# Side-chain swaps in a minibinder against HmuV

The target is the hemin import ATP-binding protein HmuV from Micromonosporaceae.

Target sequence: MISTDNVSYLAGTRQIISQISFSVPEKHLLSIVGPNGAGKSTLLALLAGDLRPASGQVLLAGQPVHRMRPAALARQRAVMPQSTALAFGFTAAEIVRMGTEHDDPAVARQALDQVGAADLAERSFPSLSGGEQARVTLARVIAQHTPVLMLDEPTAHLDIKHQHIVLNLARSLADAGRTVIAVLHDLNLAARYSDTIAIMREGRLVTVGTPTETLVAERLSDVYDHPIGVYSHPAMSAPLCLDR

Starting binder: MKELFRRVFESYLKQVMEVRGIKNADSILDFLLSLEDEKKYDVLRVLASNGFQANPVTVEYIKELYKGR

Folding the sequences together gives this model.
């Protein structure tokens, strides 16, 4: 169980996160959505323990994450960051092996297969497109076999096919008992794949709930400062959000 | 796996030098490579879970580990 208790965060004097309290349901796919500058990646970094709150705390299984040893925290949650910092010519297979418990090539290959990147295994990571790098990074993250995964914009720069490969995998991991937290830009992907949606604006948590409870036309139009209609999806039991 | 540890630790410490201006990167590298394999995996796990970035969490972790050698 991950939760926040009145968490705030400052970058210098600028308040980025303002007094957020909520709980992440276990074994759910939770999506964090909201306009640019809402603080979505910052909230994810706070949940991961990568940033220390200015006030309040983040709890993992009742324990403040800032009191956990880094190696112990790394066994509980894996993070797919918005970008990866490796600059040298590691192969995709080597990147994924870095996530495995004891350099297990079979686990690494399975993870690459799951993200549709088996054919990239021997390619140099820097030579890959942004979308290819994202899928290889996701493979590394899932190979860590942690109970919690935290994915920062995992569908960014992906075509339609690979967006759905990534989110179907996230859905399957949640269905199999992992807790998955993803920052998503697309409201309709969030509606389709998430058990729970957290909407953010200007460093505050606007609401948390099911897609039906959270994706309401008046609320979305206010949050995004633009008219957004919400309809019943014609092919599935989910809201369909259309900007006007 | 010994070669992969070296390459990863070197890549990470190069970032720390560029961002934080540290002077003892070679000593830290030698220390990390001298660790038992299980501890090397712990270090790798911490770095990987933070995207291999030289951020305050990973930098403080390495500094505390080196200080306690």
């Amino acid at each position: 169980m991950i939760s926040t208790d009145n968490v705030s965060y400052l970058a210098g004097t600028r308040q980025i996160i303002s007094q957020i309290s909520f709980s992440v349901p276990e074994k759910h796919l939770l999506s964090i959505v909201g306009p640019n500058g809402a603080g979505k990646s910052t909230l994810l970094a706070l949940l991961a323990g990568d940033l220390r709150p200015a006030s309040g705390q983040v709890l993992l299984a009742g324990q403040p994450v800032h009191r956990m040893r880094p190696a112990a925290l790394a066994r509980q949650r894996a993070v797919m960051p918005q970008s990866t910092a490796l600059a040298f010519g590691f192969t995709a297979a080597e990147i994924v092996r870095m996530g495995t418990e004891h350099d297990d090539p079979a686990v690494a290959r399975q993870a690459l297969d799951q993200v549709g990147a088996a054919d990239l295994a021997e390619r140099s990571f820097p030579s890959l497109s942004g979308g290819e790098q994202a899928r290889v990074t996701l493979a590394r993250v899932i190979a860590q076999h942690t109970p919690v995964l935290m994915l920062d914009e995992p569908t960014a720069h992906l075509d339609i096919k690979h967006q759905h490969i990534v989110l179907n995998l996230a859905r399957s991991l949640a269905d199999a008992g992992r807790t998955v937290i993803a920052v998503l830009h697309d409201l309709n992907l969030a509606a389709r794949y998430s058990d729970t949606i957290a909407i953010m604006r200007e460093g505050r948590l606007v609401t948390v709930g099911t897609p039906t409870e959270t994706l309401v036309a008046e609320r979305l139009s206010d949050v995004y400062d633009h008219p957004i209609g919400v309809y019943s999806h014609p092919a599935m039991s989910a809201p369909l959000c259309l900007d006007r | 796996m010994k070669e992969l540890f070296r390459r990863v630790f070197e890549s990470y410490l190069k970032q720390v030098m560029e961002v934080r201006g540290i002077k003892n990167a070679d000593s830290i590298l030698d220390f990390l490579l001298s660790l038992e394999d299980e501890k090397k995996y712990d270090v790798l796990r911490v770095l990987a879970s933070n995207g291999f970035q030289a951020n305050p969490v990973t930098v403080e972790y390495i500094k505390e580990l080196y200080k306690g050698r």

Structures and outcomes here are all computed, with each swap judged from a model of the complex instead of a measurement.

## Round 1: E38→Q + L44→T

E38→Q + L44→T gives a far poorer predicted binder than the start. In helix 3, binder E38 hydrogen-bonds to target H102 while lying near the like-charged E101, and binder L44 rests against target M98. The variant cannot be placed reliably on the target, so neither swap can be singled out.

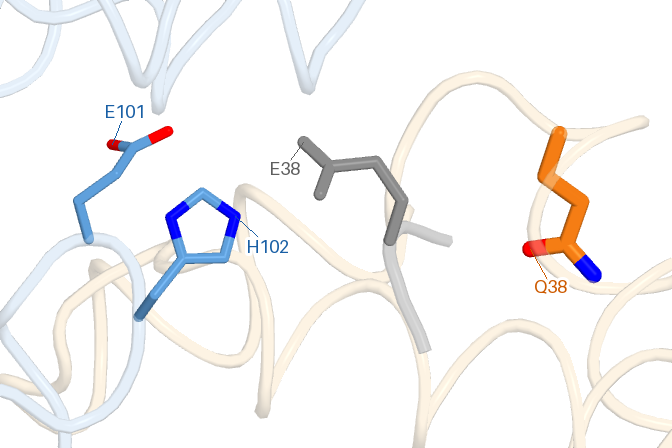
E38→Q near target E101 and H102, overlaid on the earlier pose, with the old side chain gray, the new one orange and target residues blue. Here and below, any dashes link polar atoms that lie close in one sampled model; a bond that most other predictions lack is treated as absent in the text.

## Round 2: Y41→T + S49→Q

Y41→T + S49→Q comes out far behind in the prediction. Binder Y41 lies against target H102, whereas the short threonine only grazes E101. Glutamine at 49 stays against target A74 and bonds to its backbone, but gives up serine's hydrogen bond to R77. Either the lost ring or the extra bulk could be responsible.

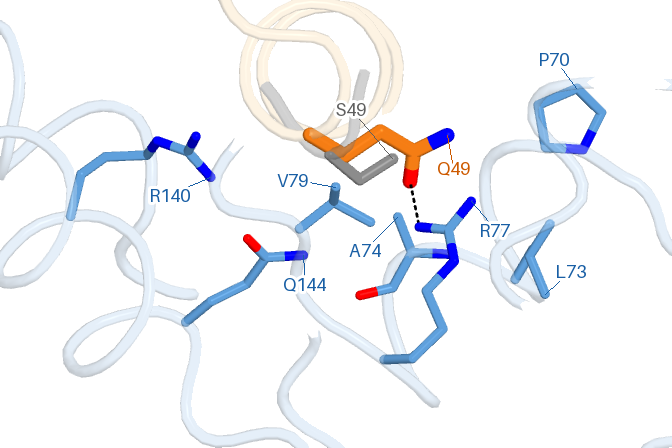
S49→Q with target A74, R77 and V79.

## Round 3: D42→V + F52→Y

D42→V + F52→Y is computed to be strongly unfavorable. Valine cannot keep binder D42's salt bridge to target R75 and hardly reaches A71. Binder F52, in a loop, nestles against target L86, M98 and R140, and tyrosine loses the M98 contact. A hydroxyl may suit this greasy patch poorly, though the swaps are not separated.

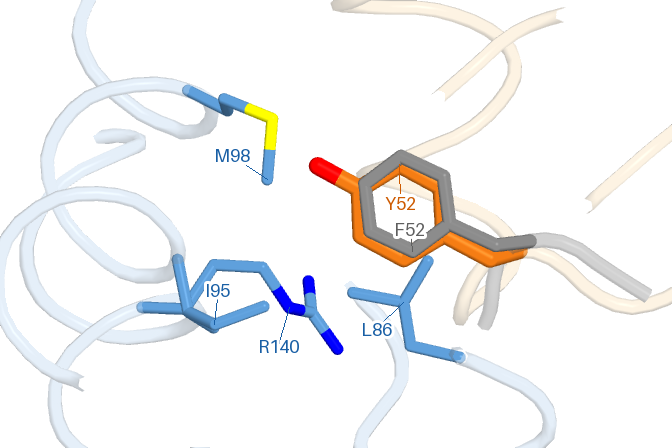
F52→Y among target L86, I95, M98 and R140.

## Round 4: S49→G

S49→G is a better predicted binder and becomes the running best. The serine in helix 3 touches target A74 and hydrogen-bonds to R77. Glycine uses its backbone instead, bonding to R77 and to the backbone of V79. Removing the side chain probably lets the binder's main chain settle against this target strand.

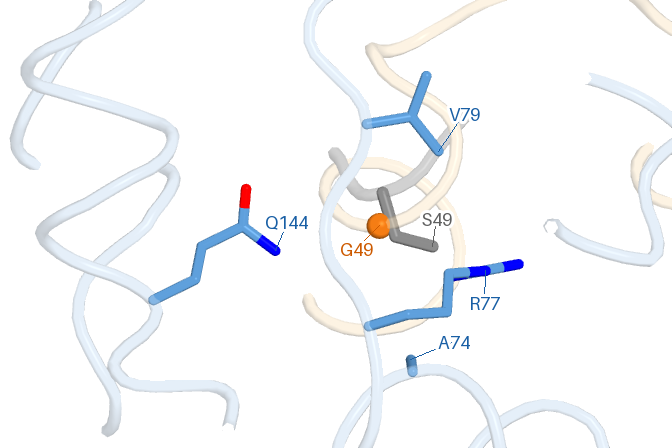
S49→G beside target A74, R77 and V79.

## Round 5: Y41→E + L44→R

Y41→E + L44→R falls far behind the running best in the prediction. Binder Y41 contacts target H102 and bonds to its backbone, while L44 now only brushes M98. With both charged, the model finds no dependable pose. Round 1 also ends this way after making position 44 polar, so the leucine may matter, but it is never changed alone.

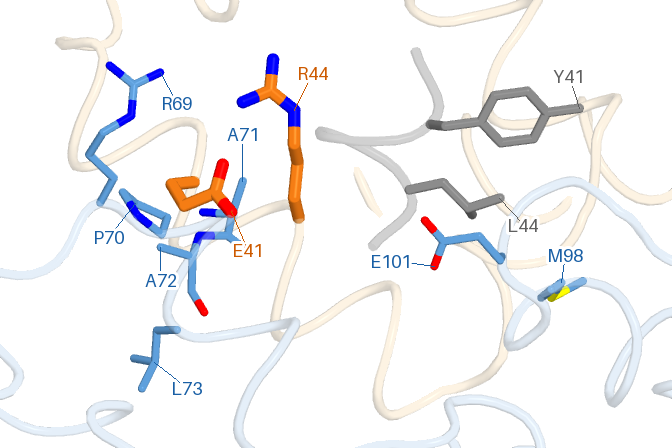
Y41→E + L44→R overlaid on the earlier pose, near target A71, M98 and E101.

## Round 6: N50→S + Q53→A

N50→S + Q53→A is computed to be favorable, and both swaps join G49 in the running best. Binder N50 merely leans on target D50, whereas serine hydrogen-bonds to both D50 and R77. Alanine gives up binder Q53's contacts with target P81 and the S83 backbone, and binder P56 gains one with target L51. The small hydroxyl is a plausible source of the gain, but the credit belongs to the pair.

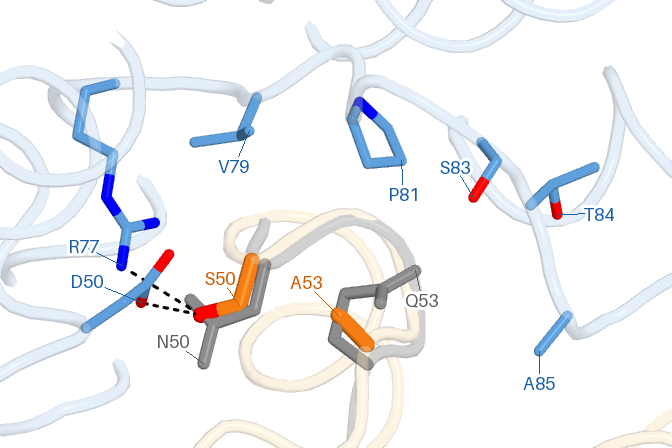
N50→S + Q53→A with target D50, R77, P81 and S83.

## Round 7: A54→G

A54→G makes a much poorer predicted binder. Neither residue at this binder loop position holds a lasting contact with the target, so direct contacts do not explain the result. Glycine may loosen the loop that carries F52. Elsewhere, binder R45 slips off target A74 and R75.

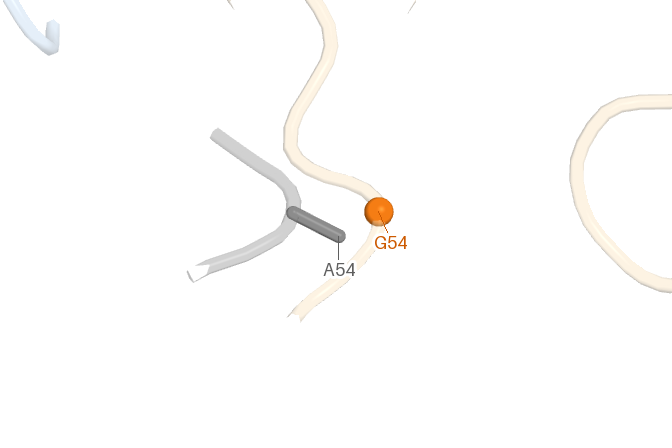
A54→G, with no target residue close enough to draw.

## Round 8: R7→N + Y12→R

R7→N + Y12→R comes out well behind in the prediction. From helix 1, binder R7 forms a salt bridge with target E94, bonds to the G89 backbone and lies on F90. The shorter, neutral asparagine keeps only F90. Binder Y12 skims target L86, and its replacement rests on A85. Losing R7's polar links is a likely cost, though R12 may contribute.

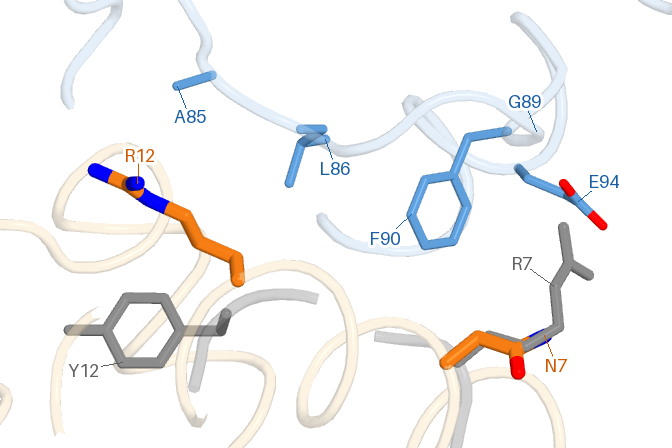
R7→N + Y12→R near target A85, L86, G89, F90 and E94.

## Round 9: A48→V + A54→G

A48→V + A54→G is a poorer predicted binder than the running best. Binder A48 bonds through its backbone to target R140. Valine trades that for packing against M98, R140 and Q144, and binder S50 loses its hydrogen bonds. Position 54 still makes no lasting contact. The drop is smaller than with A54→G alone, so valine is not clearly harmful here.

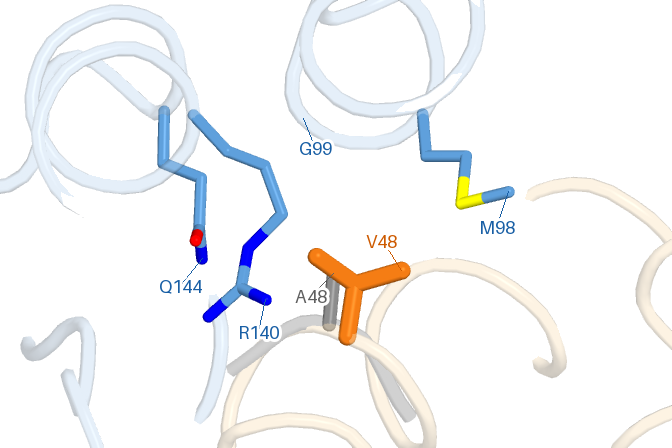
A48→V among target M98, R140 and Q144.

## Round 10: Y61→R

Y61→R is computed to be highly unfavorable. Binder Y61, in helix 4, lies against target P70. Arginine keeps that contact and adds a salt bridge to target D50 and a bond to the target's G49 backbone, but it also brings positive charge close to R77. That repulsion, or the loss of a flat ring against proline, may outweigh the new bonds.

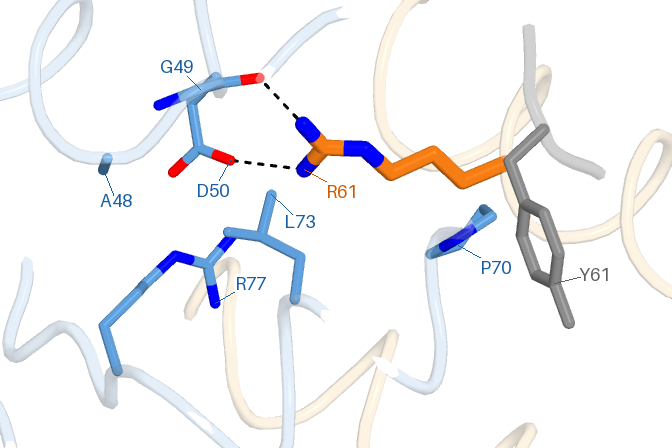
Y61→R with target G49, D50, P70 and R77.

## Round 11: R45→A + A48→V

With R45→A + A48→V, the design comes out behind in the prediction. Binder R45 stretches across target A74 and R75 and pairs with E101, despite the nearby positive charge of R75. Alanine barely reaches A74. Valine at 48 meets target M98 and Q144 but again lacks the backbone bond to R140, so either swap could be costly.

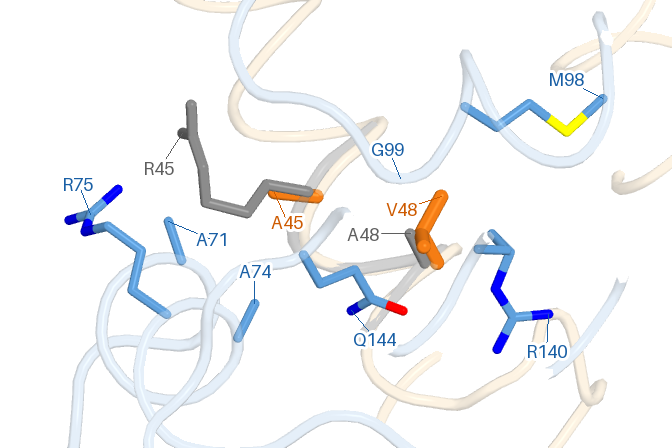
R45→A + A48→V near target A74, R75, M98, R140 and Q144.

## Round 12: R45→Y + F52→K

R45→Y + F52→K yields a far poorer predicted binder. Tyrosine still covers target A74 and R75 and bonds to the Q144 backbone, but cannot form the E101 salt bridge. Lysine abandons binder F52's site at target L86, M98 and R140, plausibly because a positive charge suits neither nonpolar residues nor arginine. Binder G49 also loses its bond to target V79, and binder S50 its bonds to D50 and R77.

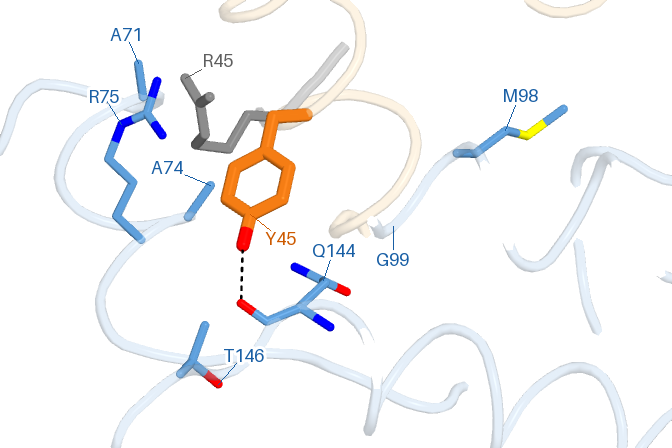
R45→Y beside target A74, R75 and Q144.

## Round 13: A48→V + T58→V

A48→V + T58→V lands far behind in the prediction. Valine at 48 once more replaces the backbone bond to target R140 with packing on M98 and Q144, and binder F52 also loses touch with R140. Binder T58 only grazes target D50, and valine there has no lasting contact. The contacts do not say why this pairing costs more than the others containing V48.

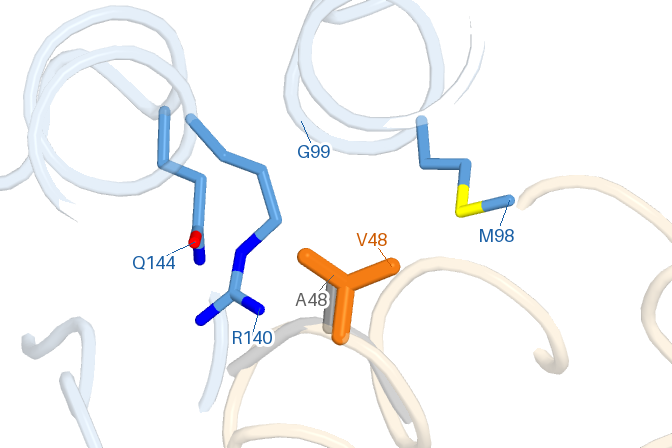
A48→V with target M98, G99, R140 and Q144.

## Round 14: S11→A

S11→A comes out about level in the prediction and is not kept. Binder S11 touches target F90, while alanine touches L86. The hydroxyl appears dispensable beside this nonpolar surface.

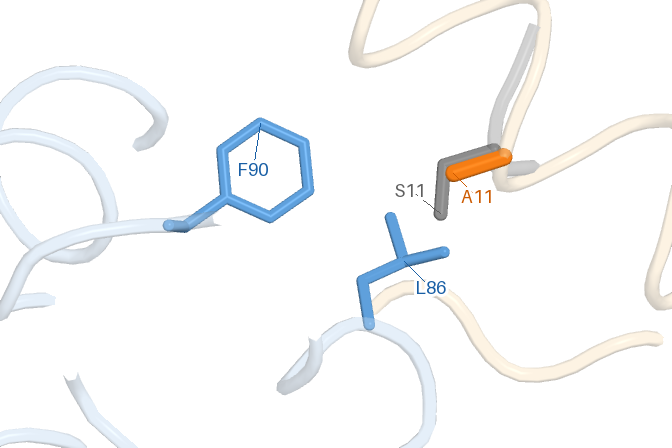
S11→A next to target L86 and F90.

## Round 15: S11→A + Q15→M

S11→A + Q15→M is computed to be roughly neutral, leaving the running best unchanged. Here alanine stays on target F90. Binder Q15 rests on target A85, which methionine only brushes, so the greasier side chain seems to find nothing extra to grip.

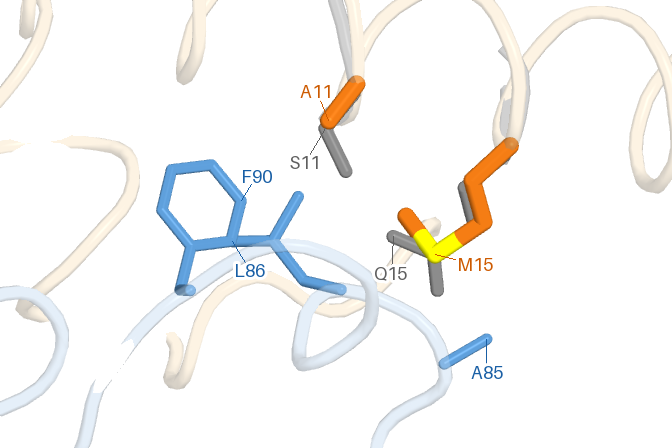
S11→A + Q15→M near target A85, L86 and F90.

## Round 16: D42→E

D42→E is about as good a predicted binder as the running best and is not carried forward. Binder D42 by now scarcely touches target A71. The longer glutamate sits against it, while binder R45 loses contact with target A74. Either acid seems acceptable.

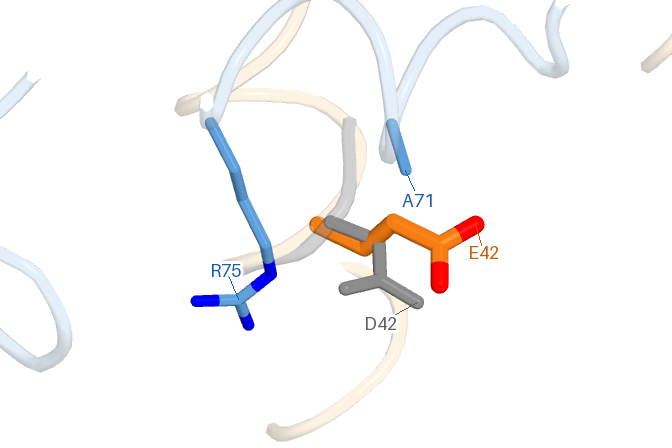
D42→E beside target A71 and R75.

## What the target wants

The overall best is the round 6 design, carrying S49→G + N50→S + Q53→A. It is a far better predicted binder than the start, with a confidently modelled interface.

Final binder: MKELFRRVFESYLKQVMEVRGIKNADSILDFLLSLEDEKKYDVLRVLAGSGFAANPVTVEYIKELYKGR

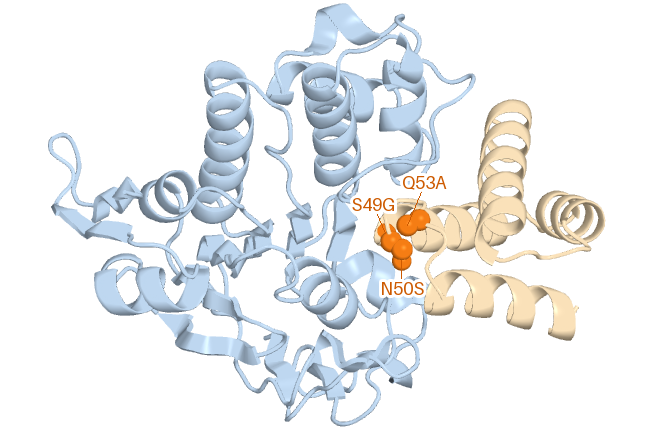
The final complex, with the target pale blue, the binder pale orange and side chains that differ from the start as orange spheres.

The predictions favor small binder residues along the target strand at R77 and V79. Glycine at 49 has the clearest support, while serine at 50, bonding to target D50 and R77, is favored together with alanine at 53.

The modelled interface also rests on nonpolar packing: binder F52 against target L86, M98 and R140, Y61 against P70, Y41 against H102, and L4 and V8 against F90. Binder R7 and R45 supply long, positive side chains for target E94 and E101, and A48 offers its backbone to R140. Among these, only Y61 is changed alone, so the case for the others is less direct.

Binder positions 11, 15 and 42 tolerate the mild swaps S11→A, Q15→M and D42→E without predicted gain. The predictions argue against glycine at 54 and arginine at 61 and, less directly, against polar residues at 44 or losing the phenylalanine at 52.